Mutations in a nanobody designed against a Pseudomonadota transcriptional regulator

The target is a transcriptional regulator from Pseudomonadota.

Target sequence: MTELKSLLLSMPFDERECFAAQCGTSIGYLNKAMSKKQKLGPILCVRIEKFSQGKVTRKQLRKDDWQEIWPELLTTKA

Starting nanobody, numbered sequentially along the chain: QVQLVESGGGLVQAGDSLRLSCAASGRTSDIFSMAWFRQAPGKEREFVAAIRWYGGYTYYADSVRGRFTISKDNAKNTVNLRMNSLKSEDTAIYYCAARVFFTPSYGLPESDFDYWGQGTQVTVSS

All structures here are predicted, and the binding outcomes are computed from them rather than measured.

(1) S29A alters a CDR1 serine that only grazes target Q22. The mutation is predicted to be tolerated, with no clear gain, so the starting nanobody remains the template. Alanine makes the same marginal contact, suggesting that the serine hydroxyl contributes little.

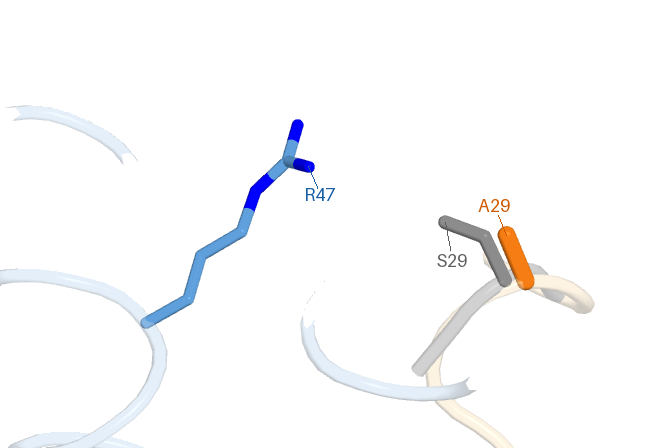
S29A with target R47; in the close-ups, the old side chain is gray, the new one orange and target residues blue. The close-ups each come from a single predicted structure, whose polar contacts are dashed; only those that persist from model to model count as bonds in the text.

(2) F32Y adds a hydroxyl to a CDR1 ring that lies against target E15, C18, F19 and Q22. This candidate is a poorer predicted binder and is set aside. It cannot be placed reliably on the target, perhaps because the site has no room or hydrogen-bond partner for the added polar group.

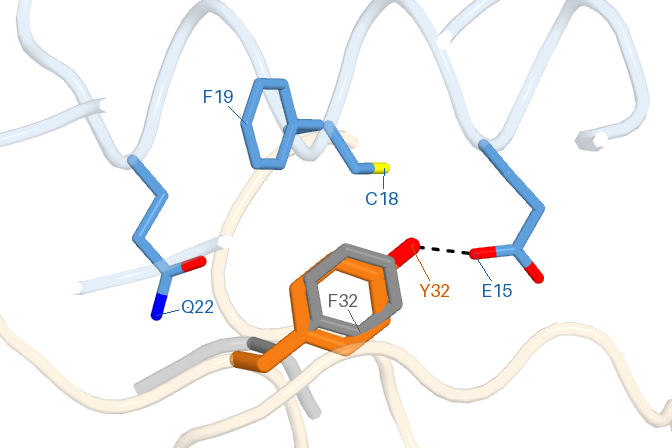
F32Y with target E15, C18, F19 and Q22.

(3) F102V shrinks a CDR3 side chain that contacts target M11 and E15. The mutation is expected to enhance affinity, and the candidate becomes the template. V102 rests against target M11 and F19 and forms a backbone-to-backbone hydrogen bond with target F51, while binder Y57 gains a hydrogen bond to target E17. The smaller hydrophobic residue probably lets the loop settle close enough for the backbones to pair.

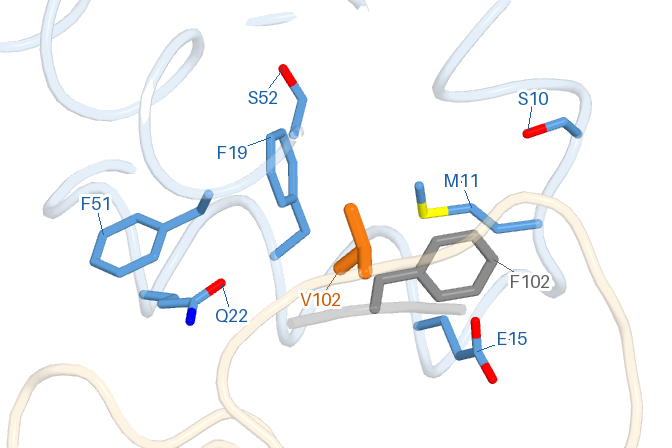
F102V among target residues including M11, E15, F19 and F51.

(4) S29T/F32L changes both the serine at the fringe of target Q22 and the ring that meets target E15, C18, F19 and Q22. The pair is expected to hurt binding and is not kept. No dependable binding pose emerges. Loss of the ring is the likelier cause given its broader contacts, but neither mutation is tested alone.

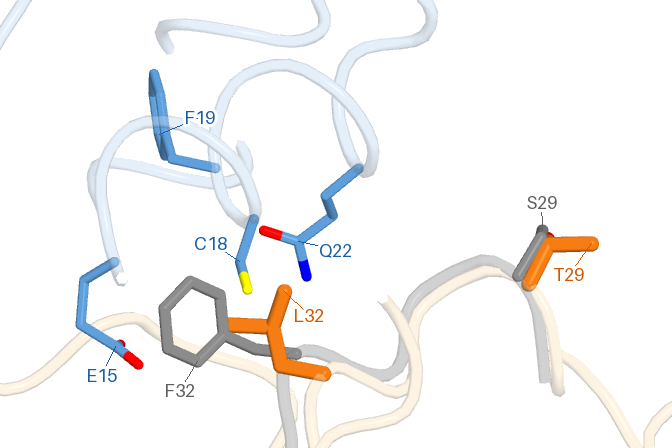
S29T/F32L with target E15, C18, F19 and Q22.

(5) F113Y adds a hydroxyl to a CDR3 residue that has no consistent contact with the target. The result is a far better predicted binder, which becomes the template and retains F102V. Y113 makes no consistent contact either. Elsewhere, binder R99 gains a salt bridge to target E15, while the hydrogen bonds from binder Y57, Y59 and V102 to target E17, D14 and F51, respectively, disappear. An indirect effect on loop shape is possible, but the contacts do not explain so large a gain.

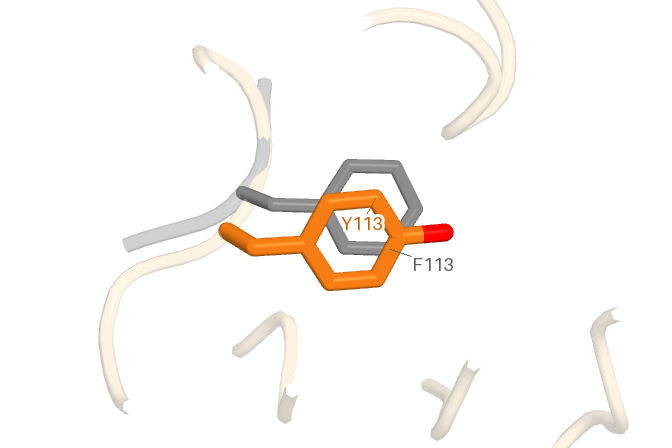
F113Y, with no target residue near enough to draw.

(6) D30T/F101V alters two loops. In CDR1, D30 forms a salt bridge with target K50, a backbone hydrogen bond to target Q22 and a contact with target F51; in CDR3, F101 lies against target F51 and Q53. The combination is predicted to be highly damaging, and the template stands. The modelled placement becomes uncertain, which could reflect the lost charge, the lost ring or both.

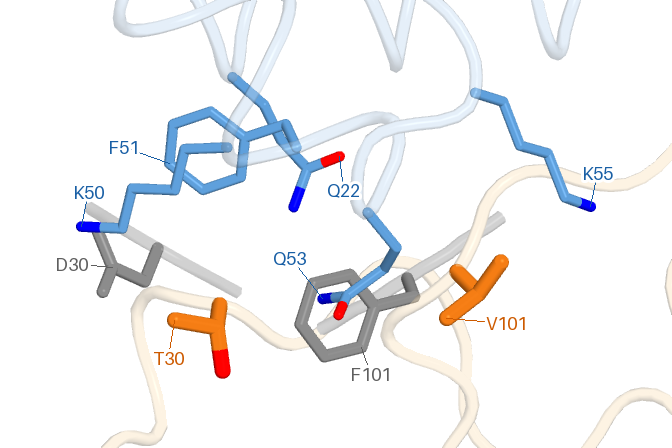
D30T/F101V with target Q22, K50, F51, Q53 and K55.

(7) F32I puts a branched aliphatic side chain in place of the ring contacting target E15, C18, F19 and Q22. It is expected to reduce affinity sharply and is dropped. As with the tyrosine and leucine candidates, no reliable pose is found. The site appears to favor a side chain that is both flat and nonpolar.

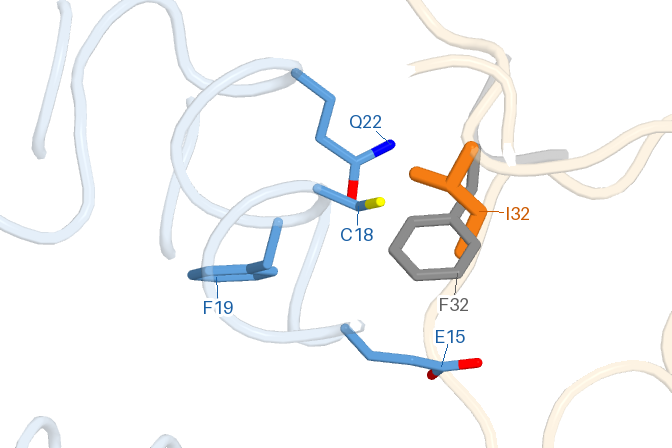
F32I with target E15, C18, F19 and Q22.

(8) D30S replaces the aspartate that pairs with target K50 and also contacts target Q22 and F51. The candidate ranks far lower than the template and is discarded. It has no well-defined position on the target. Serine, like threonine, is polar but uncharged, so loss of the salt bridge plausibly contributes both here and in candidate 6.

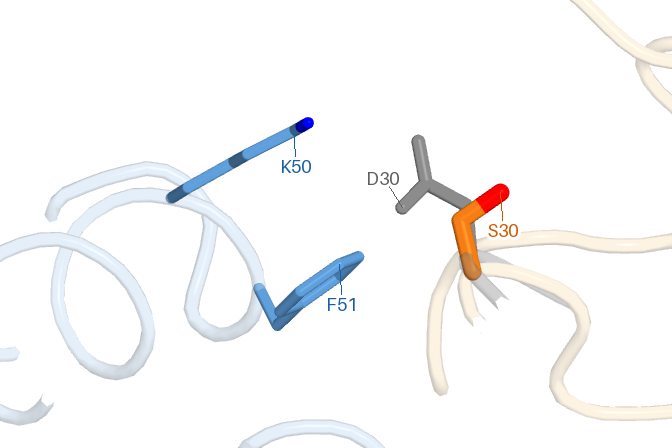
D30S with target K50 and F51.

(9) Y54M exchanges a CDR2 ring lying across target C18, A21 and Q22 for a flexible chain. This is a much poorer predicted binder, so the template keeps Y54. The complex is too uncertain to assign new contacts. Methionine may be unable to replace the broad, rigid face that tyrosine presents to the target helix.

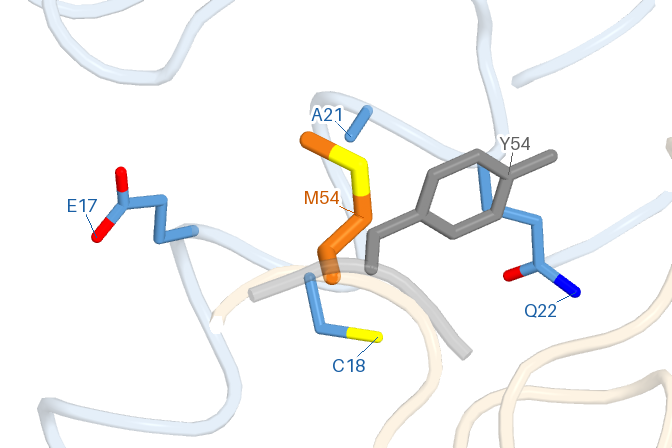
Y54M laid onto the template's pose, with target E17, C18, A21 and Q22.

(10) R52L/Y57S changes two CDR2 residues. R52 forms salt bridges with target D14 and E15 and leans on E15 and C18, while Y57 only brushes target D14. The pair is predicted to be strongly advantageous and joins F102V and F113Y in the template. L52 sits against target D14, E15 and C18, and S57 both contacts and hydrogen-bonds to target D14. In CDR3, F101 reaches target K50, and V102 reaches target L7 and regains its backbone bond with target F51. Binder R99 loses its salt bridge to target E15, and binder Y106 its contact with target P12. A closer fit of the smaller side chains may outweigh the lost charge pairs, although neither mutation can be credited separately.

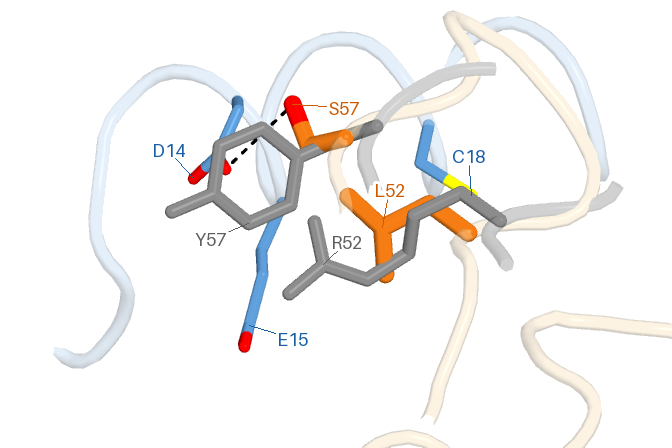
R52L/Y57S with target D14, E15 and C18.

(11) L52F/Y59W enlarges two CDR2 residues: L52, which contacts target D14, E15 and C18, and Y59, which hydrogen-bonds to target D14 in the current template. The mutations are expected to hurt binding severely and are not adopted. F52 touches the same residues as leucine, but W59 has no stable contact. Binder S57 also disengages from target D14 and binder F101 from target K50, while binder Y106 picks up target P12 and E15. Added bulk at either position may disrupt the hydrogen bonding around target D14.

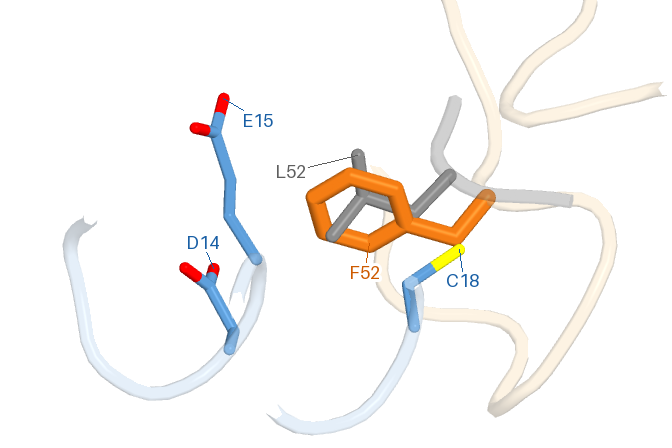
L52F with target D14, E15 and C18.

(12) W53N places a small polar residue where a CDR2 tryptophan skims target C18. Predicted binding is essentially unchanged, and the template stays as it is. Asparagine touches the same cysteine just as lightly, which suggests that the large ring adds little to the interface.

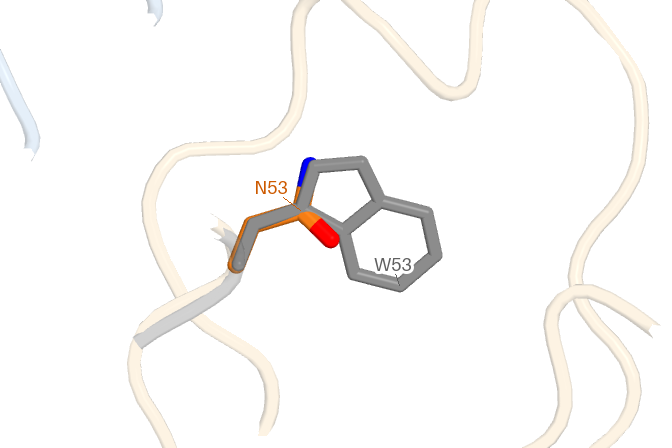
W53N, with no target residue within drawing range.

(13) F101I replaces the CDR3 ring that now lies against target K50, F51 and Q53. The mutation is predicted to be tolerated but offers no advantage and is not carried forward. I101 keeps the contacts with target F51 and Q53, though not K50. Binder V102 loses target L7, and binder T103 loses a hydrogen bond to target Q53. A sizeable aliphatic residue seems able to supply the packing that matters here.

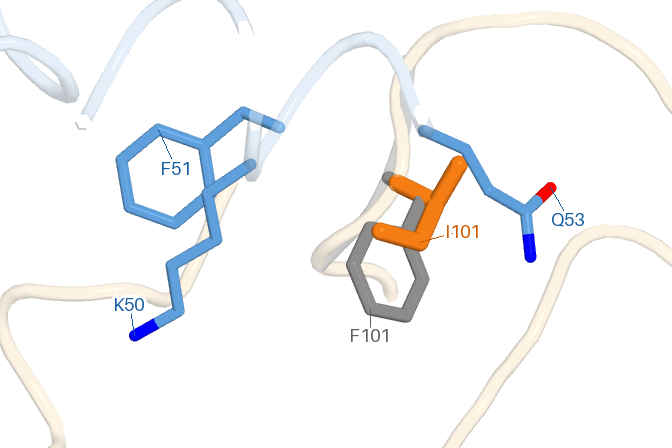
F101I with target K50, F51 and Q53.

(14) S29A is applied to the current template, where the serine still makes only glancing contact with target Q22. The candidate ranks about level, so S29 stays. Alanine is equally peripheral, consistent with a dispensable hydroxyl in both backgrounds.

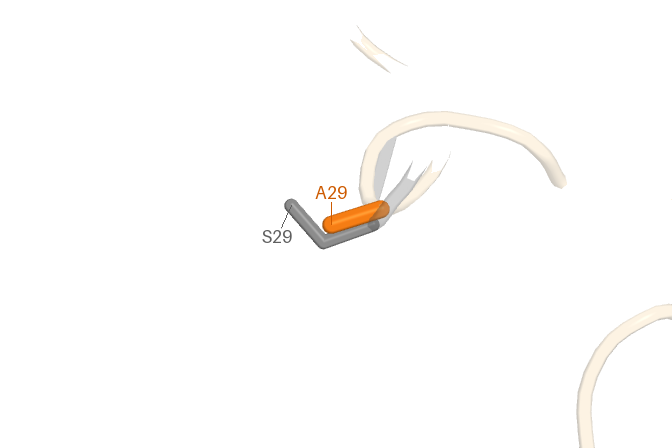
S29A, with no target residue close enough to show.

(15) Y54M is also applied to the current template, whose tyrosine still covers target C18, A21 and Q22. It is expected to reduce affinity greatly and is rejected. This time a pose is obtained, in which M54 contacts target C18 and A21 but not Q22. Binder V102 loses target L7 and its backbone bond with target F51, and binder T103 loses its bond to target Q53, while binder R99 and Y106 regain target E15 and P12, respectively. The ring may therefore help orient the whole nanobody as well as providing local packing.

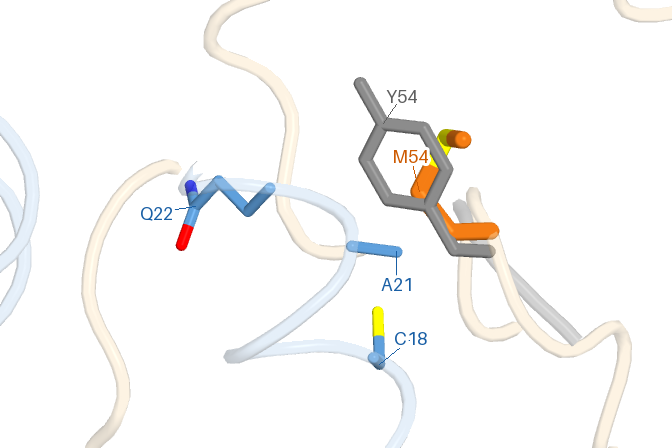
Y54M with target C18, A21 and Q22.

(16) I31Y introduces an aromatic ring at a CDR1 position that scarcely meets target Q22. The candidate ranks far lower, leaving the template unchanged. No trustworthy pose results, which the faint original contact does not explain. One possibility is that tyrosine distorts the loop between binder D30 and F32.

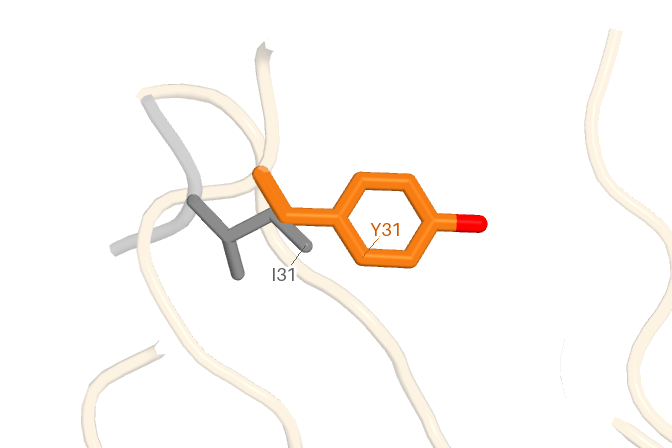
I31Y, with no target residue near enough to draw.

The best design overall is candidate 10, which carries R52L/Y57S/F102V/F113Y. It is a far better predicted binder than the starting nanobody, and its interface is modelled with confidence.

Its sequence: QVQLVESGGGLVQAGDSLRLSCAASGRTSDIFSMAWFRQAPGKEREFVAAILWYGGSTYYADSVRGRFTISKDNAKNTVNLRMNSLKSEDTAIYYCAARVFVTPSYGLPESDYDYWGQGTQVTVSS

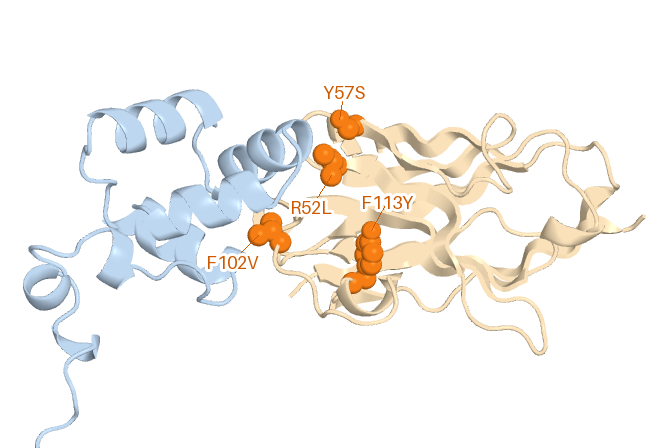
The whole final complex, with the target pale blue, the binder pale orange and the side chains that differ from the start as orange spheres.

Against this target, the predictions favor aromatic packing on the helix bearing C18 and Q22, supplied by phenylalanine at binder position 32 and tyrosine at 54. They also favor aspartate at binder position 30, opposite target K50. Near target D14 and E15, a complementary positive charge appears unnecessary: leucine at binder position 52 together with serine at 57 is preferred, with binder S57 and Y59 providing hydrogen bonds to D14.

In CDR3, binder residues 100 to 103 engage the region around target F51 and Q53. Position 101 accepts phenylalanine or isoleucine, and position 102 does better with compact valine than with phenylalanine. Tyrosine is favored at binder position 113 despite its lack of steady contact, while S29A and W53N make little difference. The predictions argue against the tested replacements of binder D30, F32 and Y54, against tyrosine at position 31, and against enlarging positions 52 and 59 together.